# Fitting a nanobody to a charged, helical face of a sulfurtransferase

A surface crowded with charges poses a chemical problem: water already satisfies those groups, so a binder must replace the interactions it displaces while finding something nonpolar to rest on. The site on this bacterial sulfurtransferase mixed acidic and basic side chains with a few aromatic and aliphatic ones, spread over helices and loops. All structures and binding effects described here were computed, not measured.

Target sequence: MSFSYNGRVFLTDSEGFLLNKDEWSENLMLFMAQNLGLTLTEQHKIVIYEVRAYYKEYATTPAMRVLITTLKKKGHTDLASSVTLARLFPDGAAKTAAKLAGLPKPVKCI

Starting nanobody: QVQLVESGGGLVQAEGSLRLSCLVSGDISYTYILGWYRQAPGKQREFVARINVFGTTFYADSVRGRFTISKDNSKKTLYLQMGSLQPEDTAVYYCRLLSYGDYWGQGTQVTVSS

A model of the two together, with the target as the first chain:
């Protein structure tokens, strides 16, 4: 699948995840968020940027429990709960943050 | 291309004080996370303090009431005033800037002797 932004074509999987993570930019993030009906606040951006930092370190996208643990460890205790993350990302925080971060879909833990 | 340079570390006796500085060489106008982390020998790096774009501060429980984070936007400098230092505060202290990229300084050693 694909979408267009600023005269460029961006390839995605069937769920809208970017196929080439190196094409990500903050402006592309904002465009993708607008298409999801999300207005990104400072709190949204903190979550998305910490997901990008996690991927840089571990080469994997954090699932929900790992995301909460990571936010606690990085000093974001105000964000590190399923209630707060559901308010910020109503359609699923781990999945939506990964999509907006230009990263692969998180693999659920069993 | 953001560079962070920490300074002000050293050897200090218990109950003493130190002030750490972090000079940021790039634009910080859109920085959402600017803070201090530390790593003691054989331990994972841990959060110490952060400050947001509005000047709101956040502290780890272990340093609350003893450490004060502040910044000077005109000097592009982040500070950590450390008071009532204990041997458990011995670590390498790192400045972090997280925005569209994740940037860390080289670290400055703080050693608290008893």
């Amino acid at each position: 699948m694909s979408f267009s932004y600023n005269g460029r074509v961006f390839l995605t999987d069937s769920e809208g995840f970017l196929l080439n993570k190196d094409e990500w930019s903050e402006n592309l993030m904002l465009f993708m968020a607008q298409n999801l009906g999300l207005t990104l606040t400072e709190q949204h951006k903190i979550v998305i940027y910490e997901v990008r930092a996690y991927y840089k370190e571990y080469a994997t996208t954090p699932a929900m429990r790992v995301l909460i643990t990571t936010l606690k460890k990085k000093g974001h205790t105000d964000l590190a709960s399923s209630v707060t993350l559901a308010r910020l990302f109503p359609d699923g925080a781990a999945k939506t943050a990964a999509k907006l971060a230009g990263l692969p879909k998180p693999v659920k833990c069993i | 291309q953001v560079q962070l340079v920490e300074s002000g570390g050293g050897l200090v006796q218990a109950e003493g004080s130190l002030r750490l500085s972090c000079l940021v060489s790039g634009d910080i106008s859109y920085t959402y996370i600017l803070g201090w982390y530390r790593q003691a020998p054989g331990k994972q790096r841990e959060f110490v303090a952060r400050i947001n774009v509005f000047g709101t501060t956040f502290y780890a429980d272990s340093v609350r009431g003893r450490f004060t984070i502040s910044k000077d936007n005109s000097k592009k400098t982040l500070y950590l005033q450390m008071g009532s230092l204990q041997p458990e505060d011995t670590a390498v202290y790192y400045c972090r800037l997280l925005s569209y990229g994740d940037y860390w300084g080289q670290g400055t050693q703080v050693t608290v002797s008893s």

Numbering runs sequentially along each chain, without an antibody scheme. Each variant was made from, and compared with, the parent sequence, meaning the best design up to that point.

## The CDR loops across the site

The first variant changed the binder's asparagine 52 to serine and tyrosine 100 to threonine. Asn52 had grazed the target's Glu42, and Tyr100 had rested on Trp24. Predicted binding was improved, and both edits entered the parent sequence. Ser52 still only grazed Glu42, but Thr100 packed against Trp24, Glu26 and Tyr49, with a backbone hydrogen bond to Arg52. The smaller residue may have let CDR3 settle closer, although neither edit was tested alone. The binder's Tyr32 lost its hydrogen bond to Lys45.

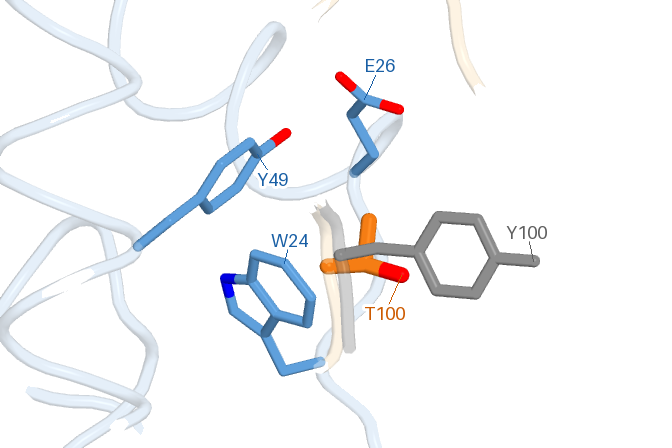
Tyrosine 100 to threonine, with the old side chain in gray, the new in orange, and the target's Trp24, Glu26 and Tyr49 in blue. Here and below, any dashes link polar atoms that lie close in one sampled model; the text counts only contacts that most of the models share.

Next came arginine 50 to leucine with serine 99 to glutamate. Arg50 had hydrogen-bonded to the backbone of the target's Gly75, lain against His76 and formed a salt bridge with Asp78; Ser99 had brushed Tyr49. The pair was predicted to be very harmful. No reliable binding geometry emerged, perhaps because leucine offers that loop no polar partner.

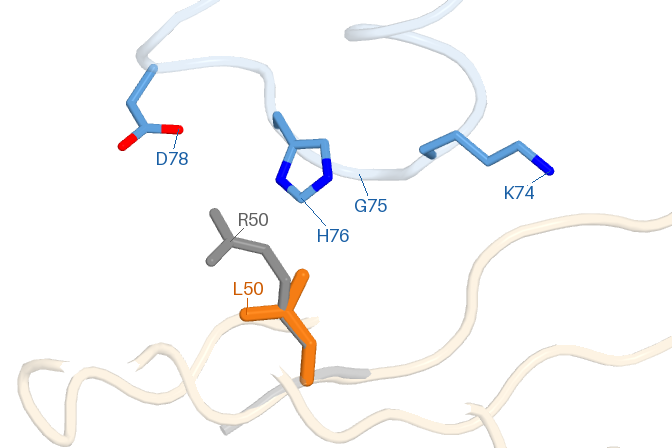
Arginine 50 to leucine, overlaid on the parent's pose near the target's Lys74, Gly75, His76 and Asp78.

Isoleucine 33 to aspartate replaced a side chain that lay against the target's Ile46. Predicted binding was sharply reduced, and the model could not place the binder confidently. Burying a carboxylate against hydrocarbon was probably costly.

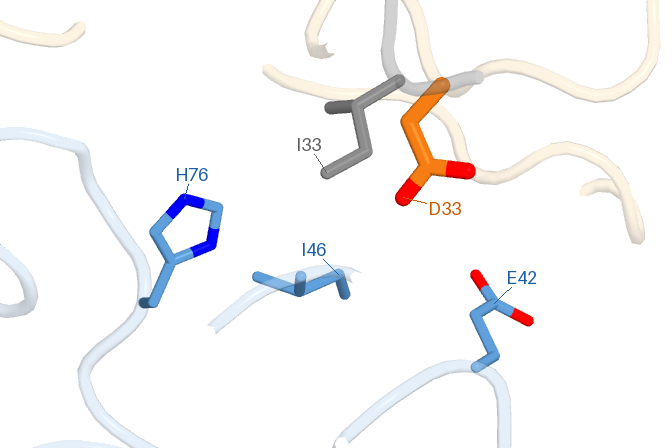
Isoleucine 33 to aspartate, overlaid on the parent's pose near the target's Glu42, Ile46 and His76.

Serine 29 to arginine accompanied arginine 50 to lysine. Ser29 had no steady contact, whereas Arg50 held the target's Gly75, His76 and Asp78. Predicted binding was greatly reduced. Arg29 found no lasting partner, and Lys50 hydrogen-bonded to Gly75 and His76 but lost the salt bridge and packing. Keeping the charge did not preserve arginine's contacts.

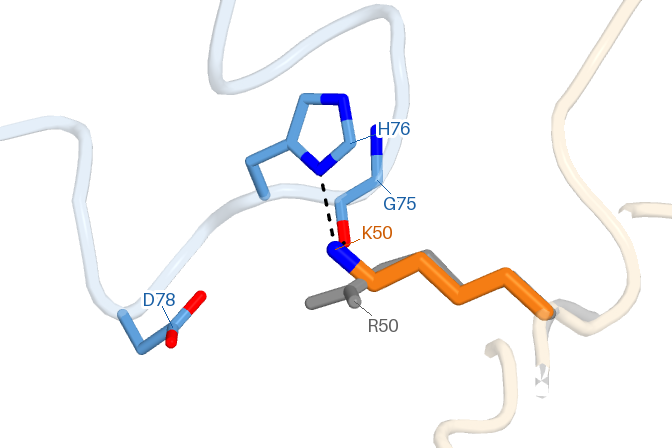
Arginine 50 to lysine beside the target's Gly75, His76 and Asp78.

Another variant combined arginine 50 to asparagine with serine 52 to alanine, altering the same loop contacts and the light touch on the target's Glu42. This was predicted to be strongly harmful. Its placement was too uncertain to assign a cause to either edit.

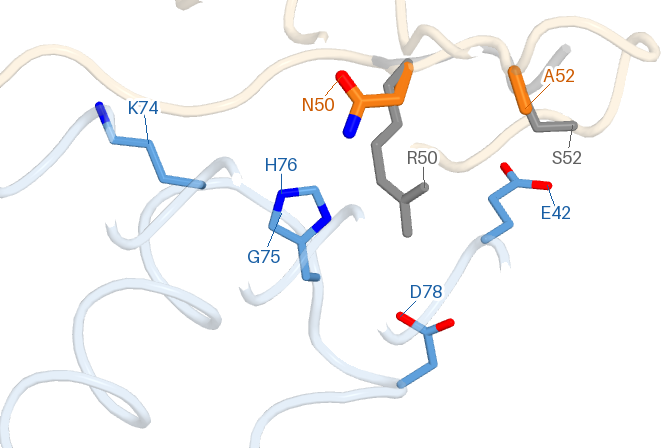
Arginine 50 to asparagine and serine 52 to alanine, overlaid on the parent's pose near the target's Glu42, Lys74, Gly75, His76 and Asp78.

## The central helix and its flanks

Leucine 98 to isoleucine was paired with threonine 100 to aspartate. Leu98 had packed on the target's Tyr49 and Glu50, and Thr100 on Trp24, Glu26 and Tyr49. Predicted binding was much reduced, with no dependable pose. Isoleucine's different branching may have fitted poorly, or Glu26 may have repelled the aspartate.

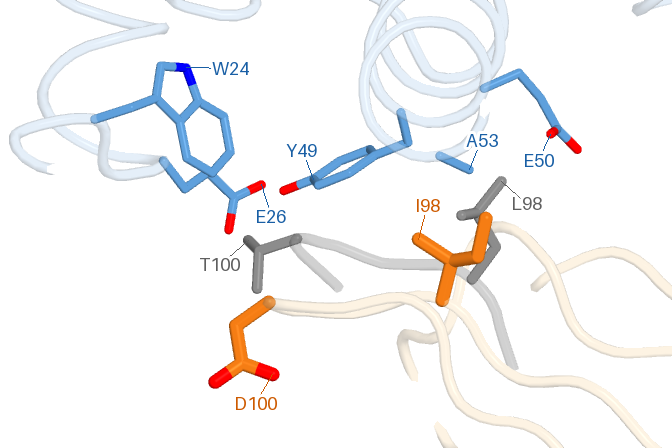
Leucine 98 to isoleucine and threonine 100 to aspartate beside the target's Trp24, Glu26, Tyr49, Glu50 and Ala53.

Phenylalanine 54 to histidine changed a ring that skimmed the target's Glu42. Predicted binding was essentially unchanged, and the parent sequence stayed. His54 was equally peripheral, which probably explains the tolerance, and the binder's Tyr30 gained a contact with Glu26.

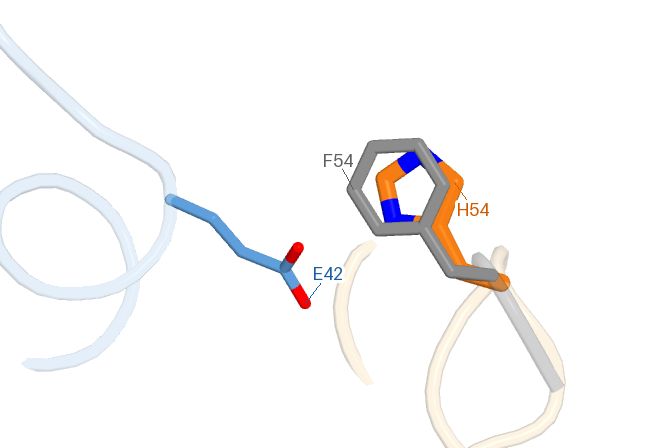
Phenylalanine 54 to histidine near the target's Glu42.

Isoleucine 33 to lysine and phenylalanine 54 to tryptophan replaced the residues facing the target's Ile46 and Glu42. Together they were predicted to be very harmful, leaving the complex ill-defined. As with aspartate, a charge beside Ile46 was a plausible cause, though tryptophan's bulk could have contributed.

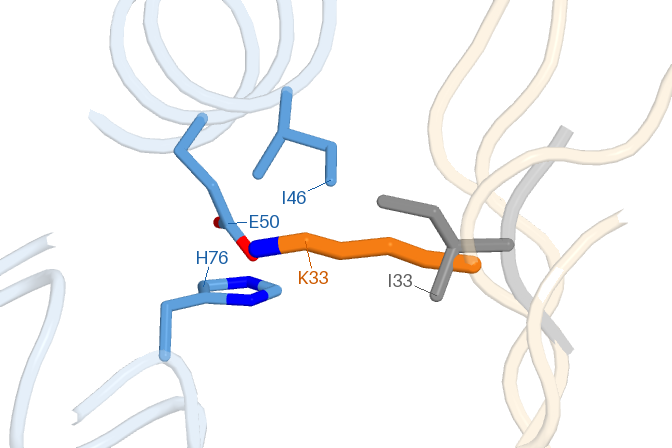
Isoleucine 33 to lysine, overlaid on the parent's pose near the target's Ile46, Glu50 and His76.

Serine 52 to proline came with leucine 98 to arginine. Ser52 had hardly met the target's Glu42, while Leu98 covered Tyr49 and Glu50. Predicted binding was heavily reduced, and no convincing arrangement appeared. Proline may have distorted CDR2, and arginine may have been too long and polar for leucine's place.

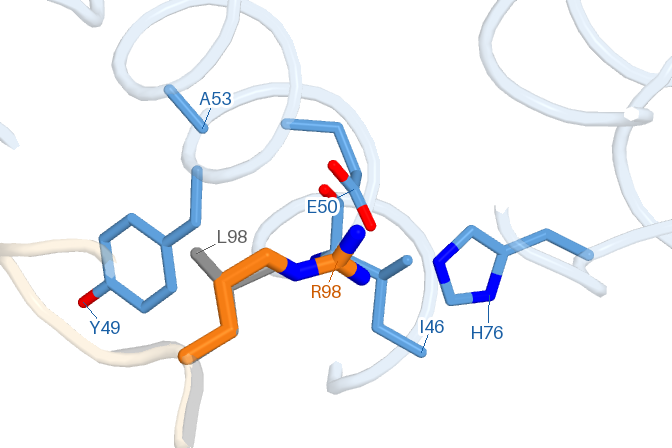
Leucine 98 to arginine, overlaid on the parent's pose near the target's Ile46, Tyr49, Glu50, Ala53 and His76.

Aspartate 102 to phenylalanine altered a contact with the target's Ala53. The edit was predicted to be harmful. Phe102 reached Arg52 and Lys56 as well, and the binder's Arg96 packed against Lys74. Despite this wider contact, an acid probably suited the basic neighborhood better.

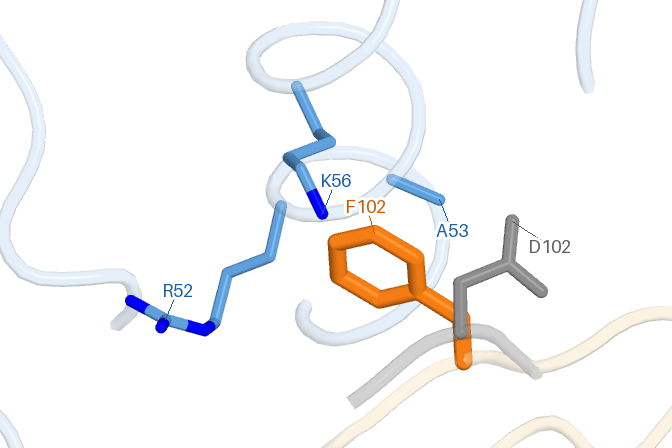
Aspartate 102 to phenylalanine beside the target's Arg52, Ala53 and Lys56.

Serine 52 to asparagine and phenylalanine 58 to asparagine changed glancing contacts with the target's Glu42 and Asp78. Predicted binding was severely reduced, with no trustworthy pose. The starting design had accommodated Asn52, so suspicion fell on losing the ring at 58.

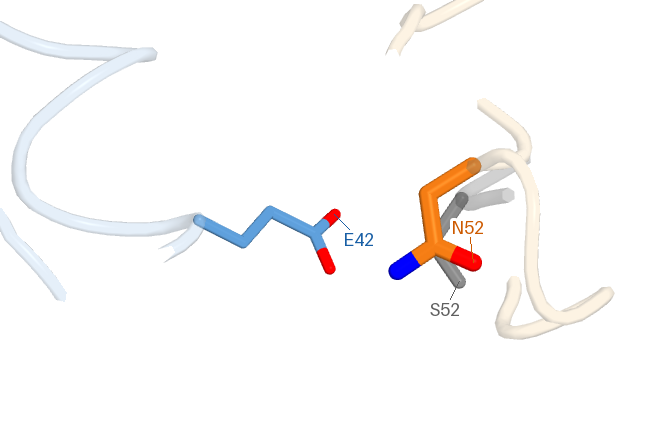
Serine 52 to asparagine, overlaid on the parent's pose near the target's Glu42.

Leucine 98 to glutamate, made alone, replaced the side chain covering the target's Tyr49 and Glu50. It was predicted to be highly harmful, and the binder's placement became uncertain. The likely costs were lost nonpolar packing and repulsion from Glu50.

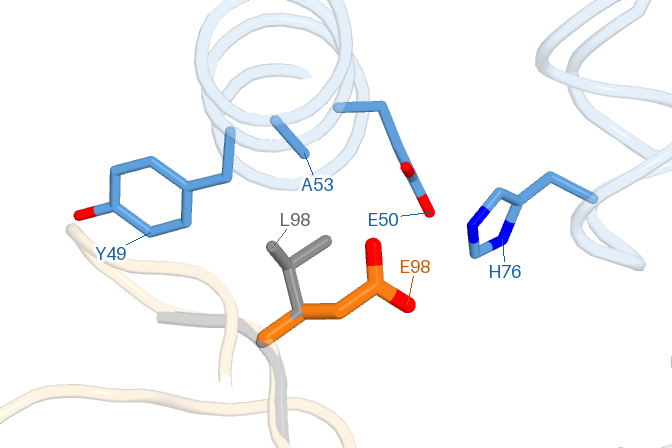
Leucine 98 to glutamate, overlaid on the parent's pose near the target's Tyr49, Glu50, Ala53 and His76.

## From the His76 loop to the Trp24 patch

Arginine 50 to glycine and threonine 100 to tyrosine changed the contacts with the target's His76 loop and Trp24 patch at once. Predicted binding was greatly reduced. The binder shifted: Gly50 touched nothing consistently, Tyr100 lay on Lys56, and Leu98 left Glu50. Disturbing both ends probably allowed the slide.

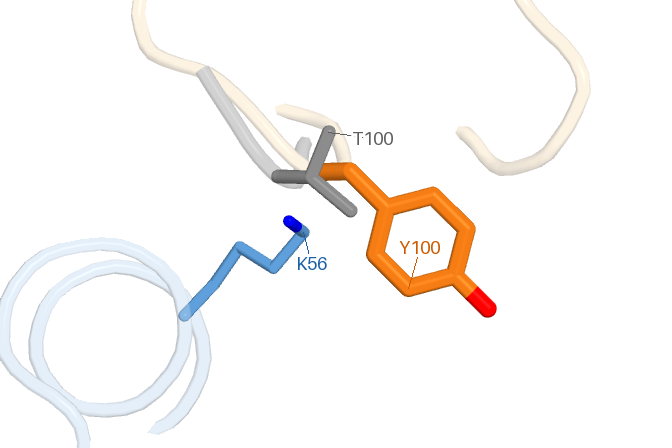
Threonine 100 to tyrosine near the target's Lys56, with the parent overlaid on the new pose.

Isoleucine 33 to leucine rearranged the side chain resting on the target's Ile46. This was predicted to be helpful, and it was carried forward. Leu33 only brushed His76 in this model, so contacts did not explain the gain. Unlike aspartate and lysine, it kept the position nonpolar.

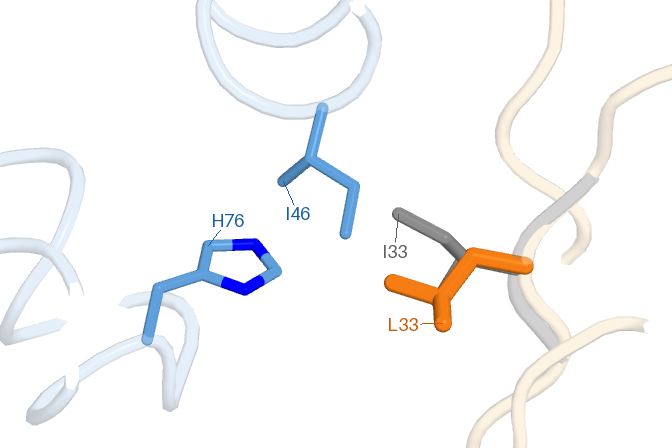
Isoleucine 33 to leucine beside the target's Ile46 and His76.

On that parent, arginine 50 to asparagine was combined with phenylalanine 54 to lysine. Arg50 had engaged the target's Gly75, His76 and Asp78, and Phe54 had skimmed Glu42. Predicted binding was greatly improved, and both edits were kept. Asn50 hydrogen-bonded to the backbone of Lys74, a bond the binder's Tyr37 gave up, and Tyr30 packed on Glu26. Lys54 scarcely touched Glu42 but may have attracted it electrostatically. Asn50 had fared badly alongside Ile33, Ala52 and Phe54, so the gain seemed to depend on the combination.

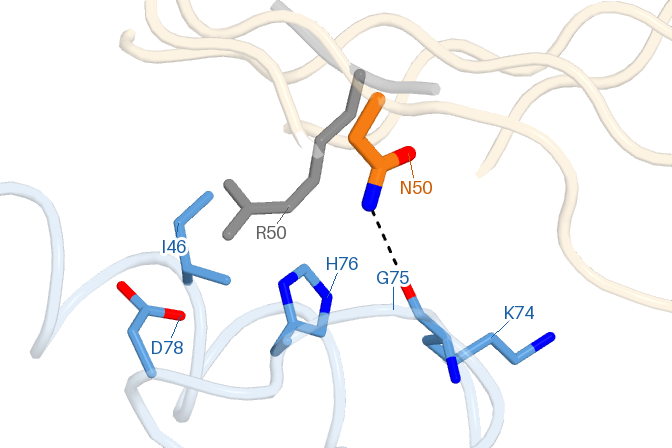
Arginine 50 to asparagine beside the target's Ile46, Lys74, Gly75, His76 and Asp78.

## Around Tyr49 and Asp78

Threonine 31 to valine joined threonine 100 to aspartate. Thr31 had packed on the target's Lys45 and Tyr49, and Thr100 across the Trp24 patch. Predicted binding was sharply reduced. Val31 lost steady contact and Asp100 kept only faint ones, although the binder's Tyr32 engaged Glu26, Lys45 and Tyr49. Repulsion between Asp100 and Glu26 was again plausible.

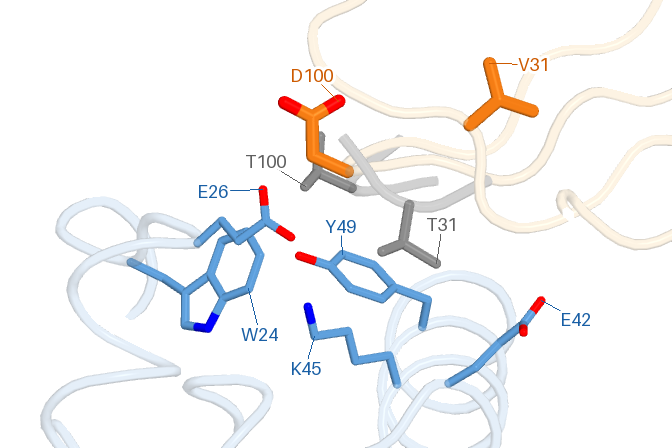
Threonine 31 to valine and threonine 100 to aspartate beside the target's Trp24, Glu26, Glu42, Lys45 and Tyr49.

Serine 99 to leucine enlarged a residue that just reached the target's Tyr49. The edit was predicted to be very harmful. Leu99 made no better contact, and the binder's Thr31 left Lys45, suggesting that the bulk disturbed neighboring loops.

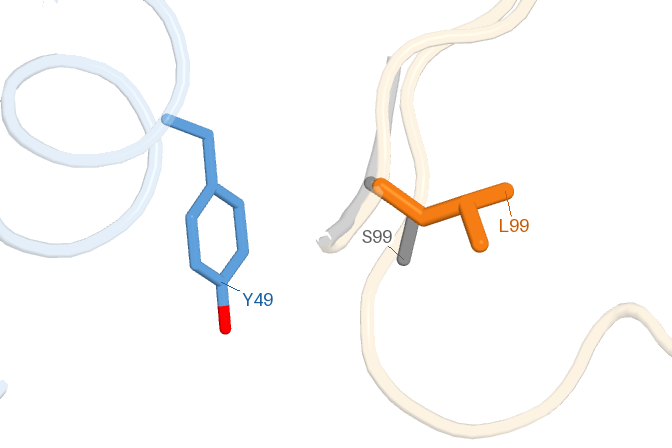
Serine 99 to leucine near the target's Tyr49.

Phenylalanine 58 to methionine removed a ring that now packed on the target's Asp78. Predicted binding was much reduced. Met58 merely grazed Gly75 through Asp78, while the binder's Thr31 left Lys45 and Thr100 left Glu26, and Tyr32 picked up both. A rigid ring may have steadied the whole interface.

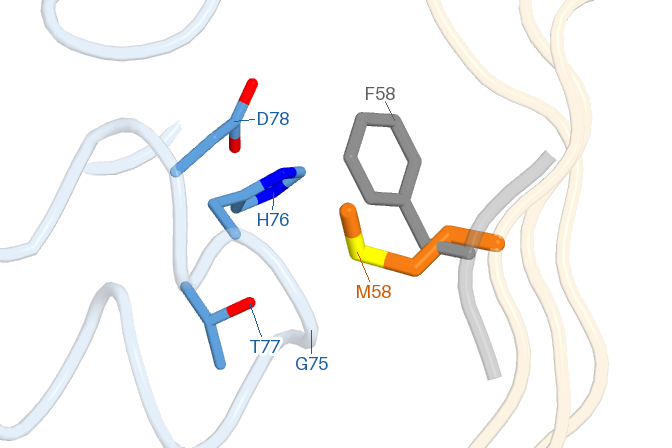
Phenylalanine 58 to methionine beside the target's Gly75, His76, Thr77 and Asp78.

Asparagine 50 to leucine came with serine 99 to tyrosine. Asn50 had bonded to the backbone of the target's Lys74, and Ser99 had brushed Tyr49. The pair was predicted to be strongly harmful. The binder moved, Leu50 settled on Ile46, Tyr99 found no steady partner, and Tyr30, Thr31 and Phe47 lost contacts. The missing hydrogen bond or the bulk at 99 could have been responsible.

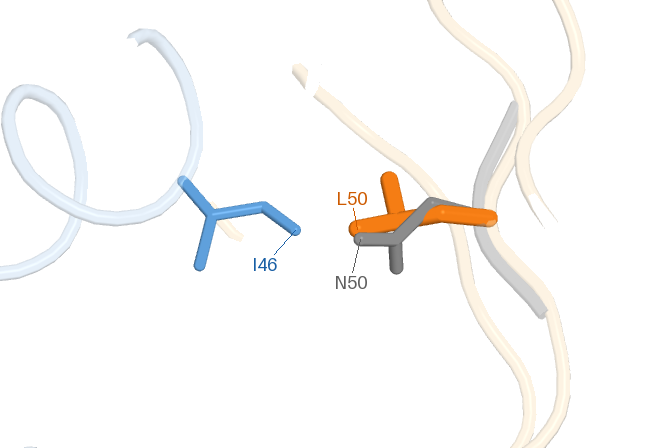
Asparagine 50 to leucine near the target's Ile46, with the parent overlaid on the new pose.

## What this surface asks of a binder

The best design carried Leu33, Asn50, Ser52, Lys54 and Thr100. Its predicted binding was greatly improved over the start, with a confidently modelled interface.

Final nanobody: QVQLVESGGGLVQAEGSLRLSCLVSGDISYTYLLGWYRQAPGKQREFVANISVKGTTFYADSVRGRFTISKDNSKKTLYLQMGSLQPEDTAVYYCRLLSTGDYWGQGTQVTVSS

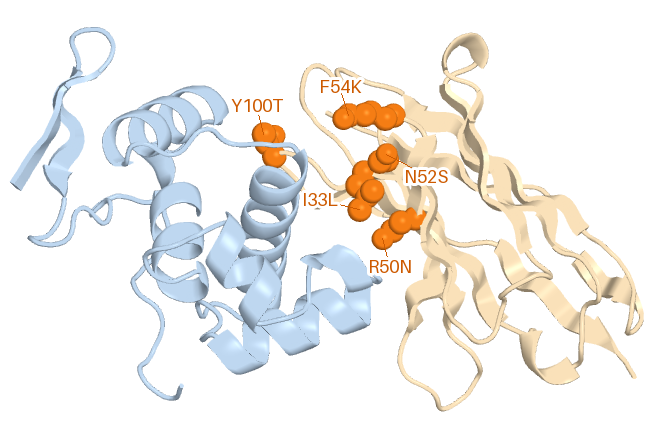
The final complex, with the target in pale blue, the binder in pale orange and the changed side chains as orange spheres.

The predictions favored nonpolar side chains at the center: the binder's Leu33 on the target's Ile46, and Leu98 on Tyr49 and Glu50, with Arg96 salt-bridging Glu50. Compact polar residues suited the flanks, with Thr31 against Lys45 and Tyr49, Thr100 on the Trp24 patch, and Asp102 near Arg52 and Lys56. Along the target's Lys74 to Asp78 stretch, the models favored the binder's aromatic Tyr37, Phe47 and Phe58, plus a hydrogen-bond donor at 50. Asparagine served best there, but only in the design that also had Leu33, Ser52 and Lys54.

The predictions argued against charges at binder positions 33 and 98, an acid at 100, a ring at 102, removal of the ring at 58, and anything larger than serine at 99, though several of these lessons rested on paired edits.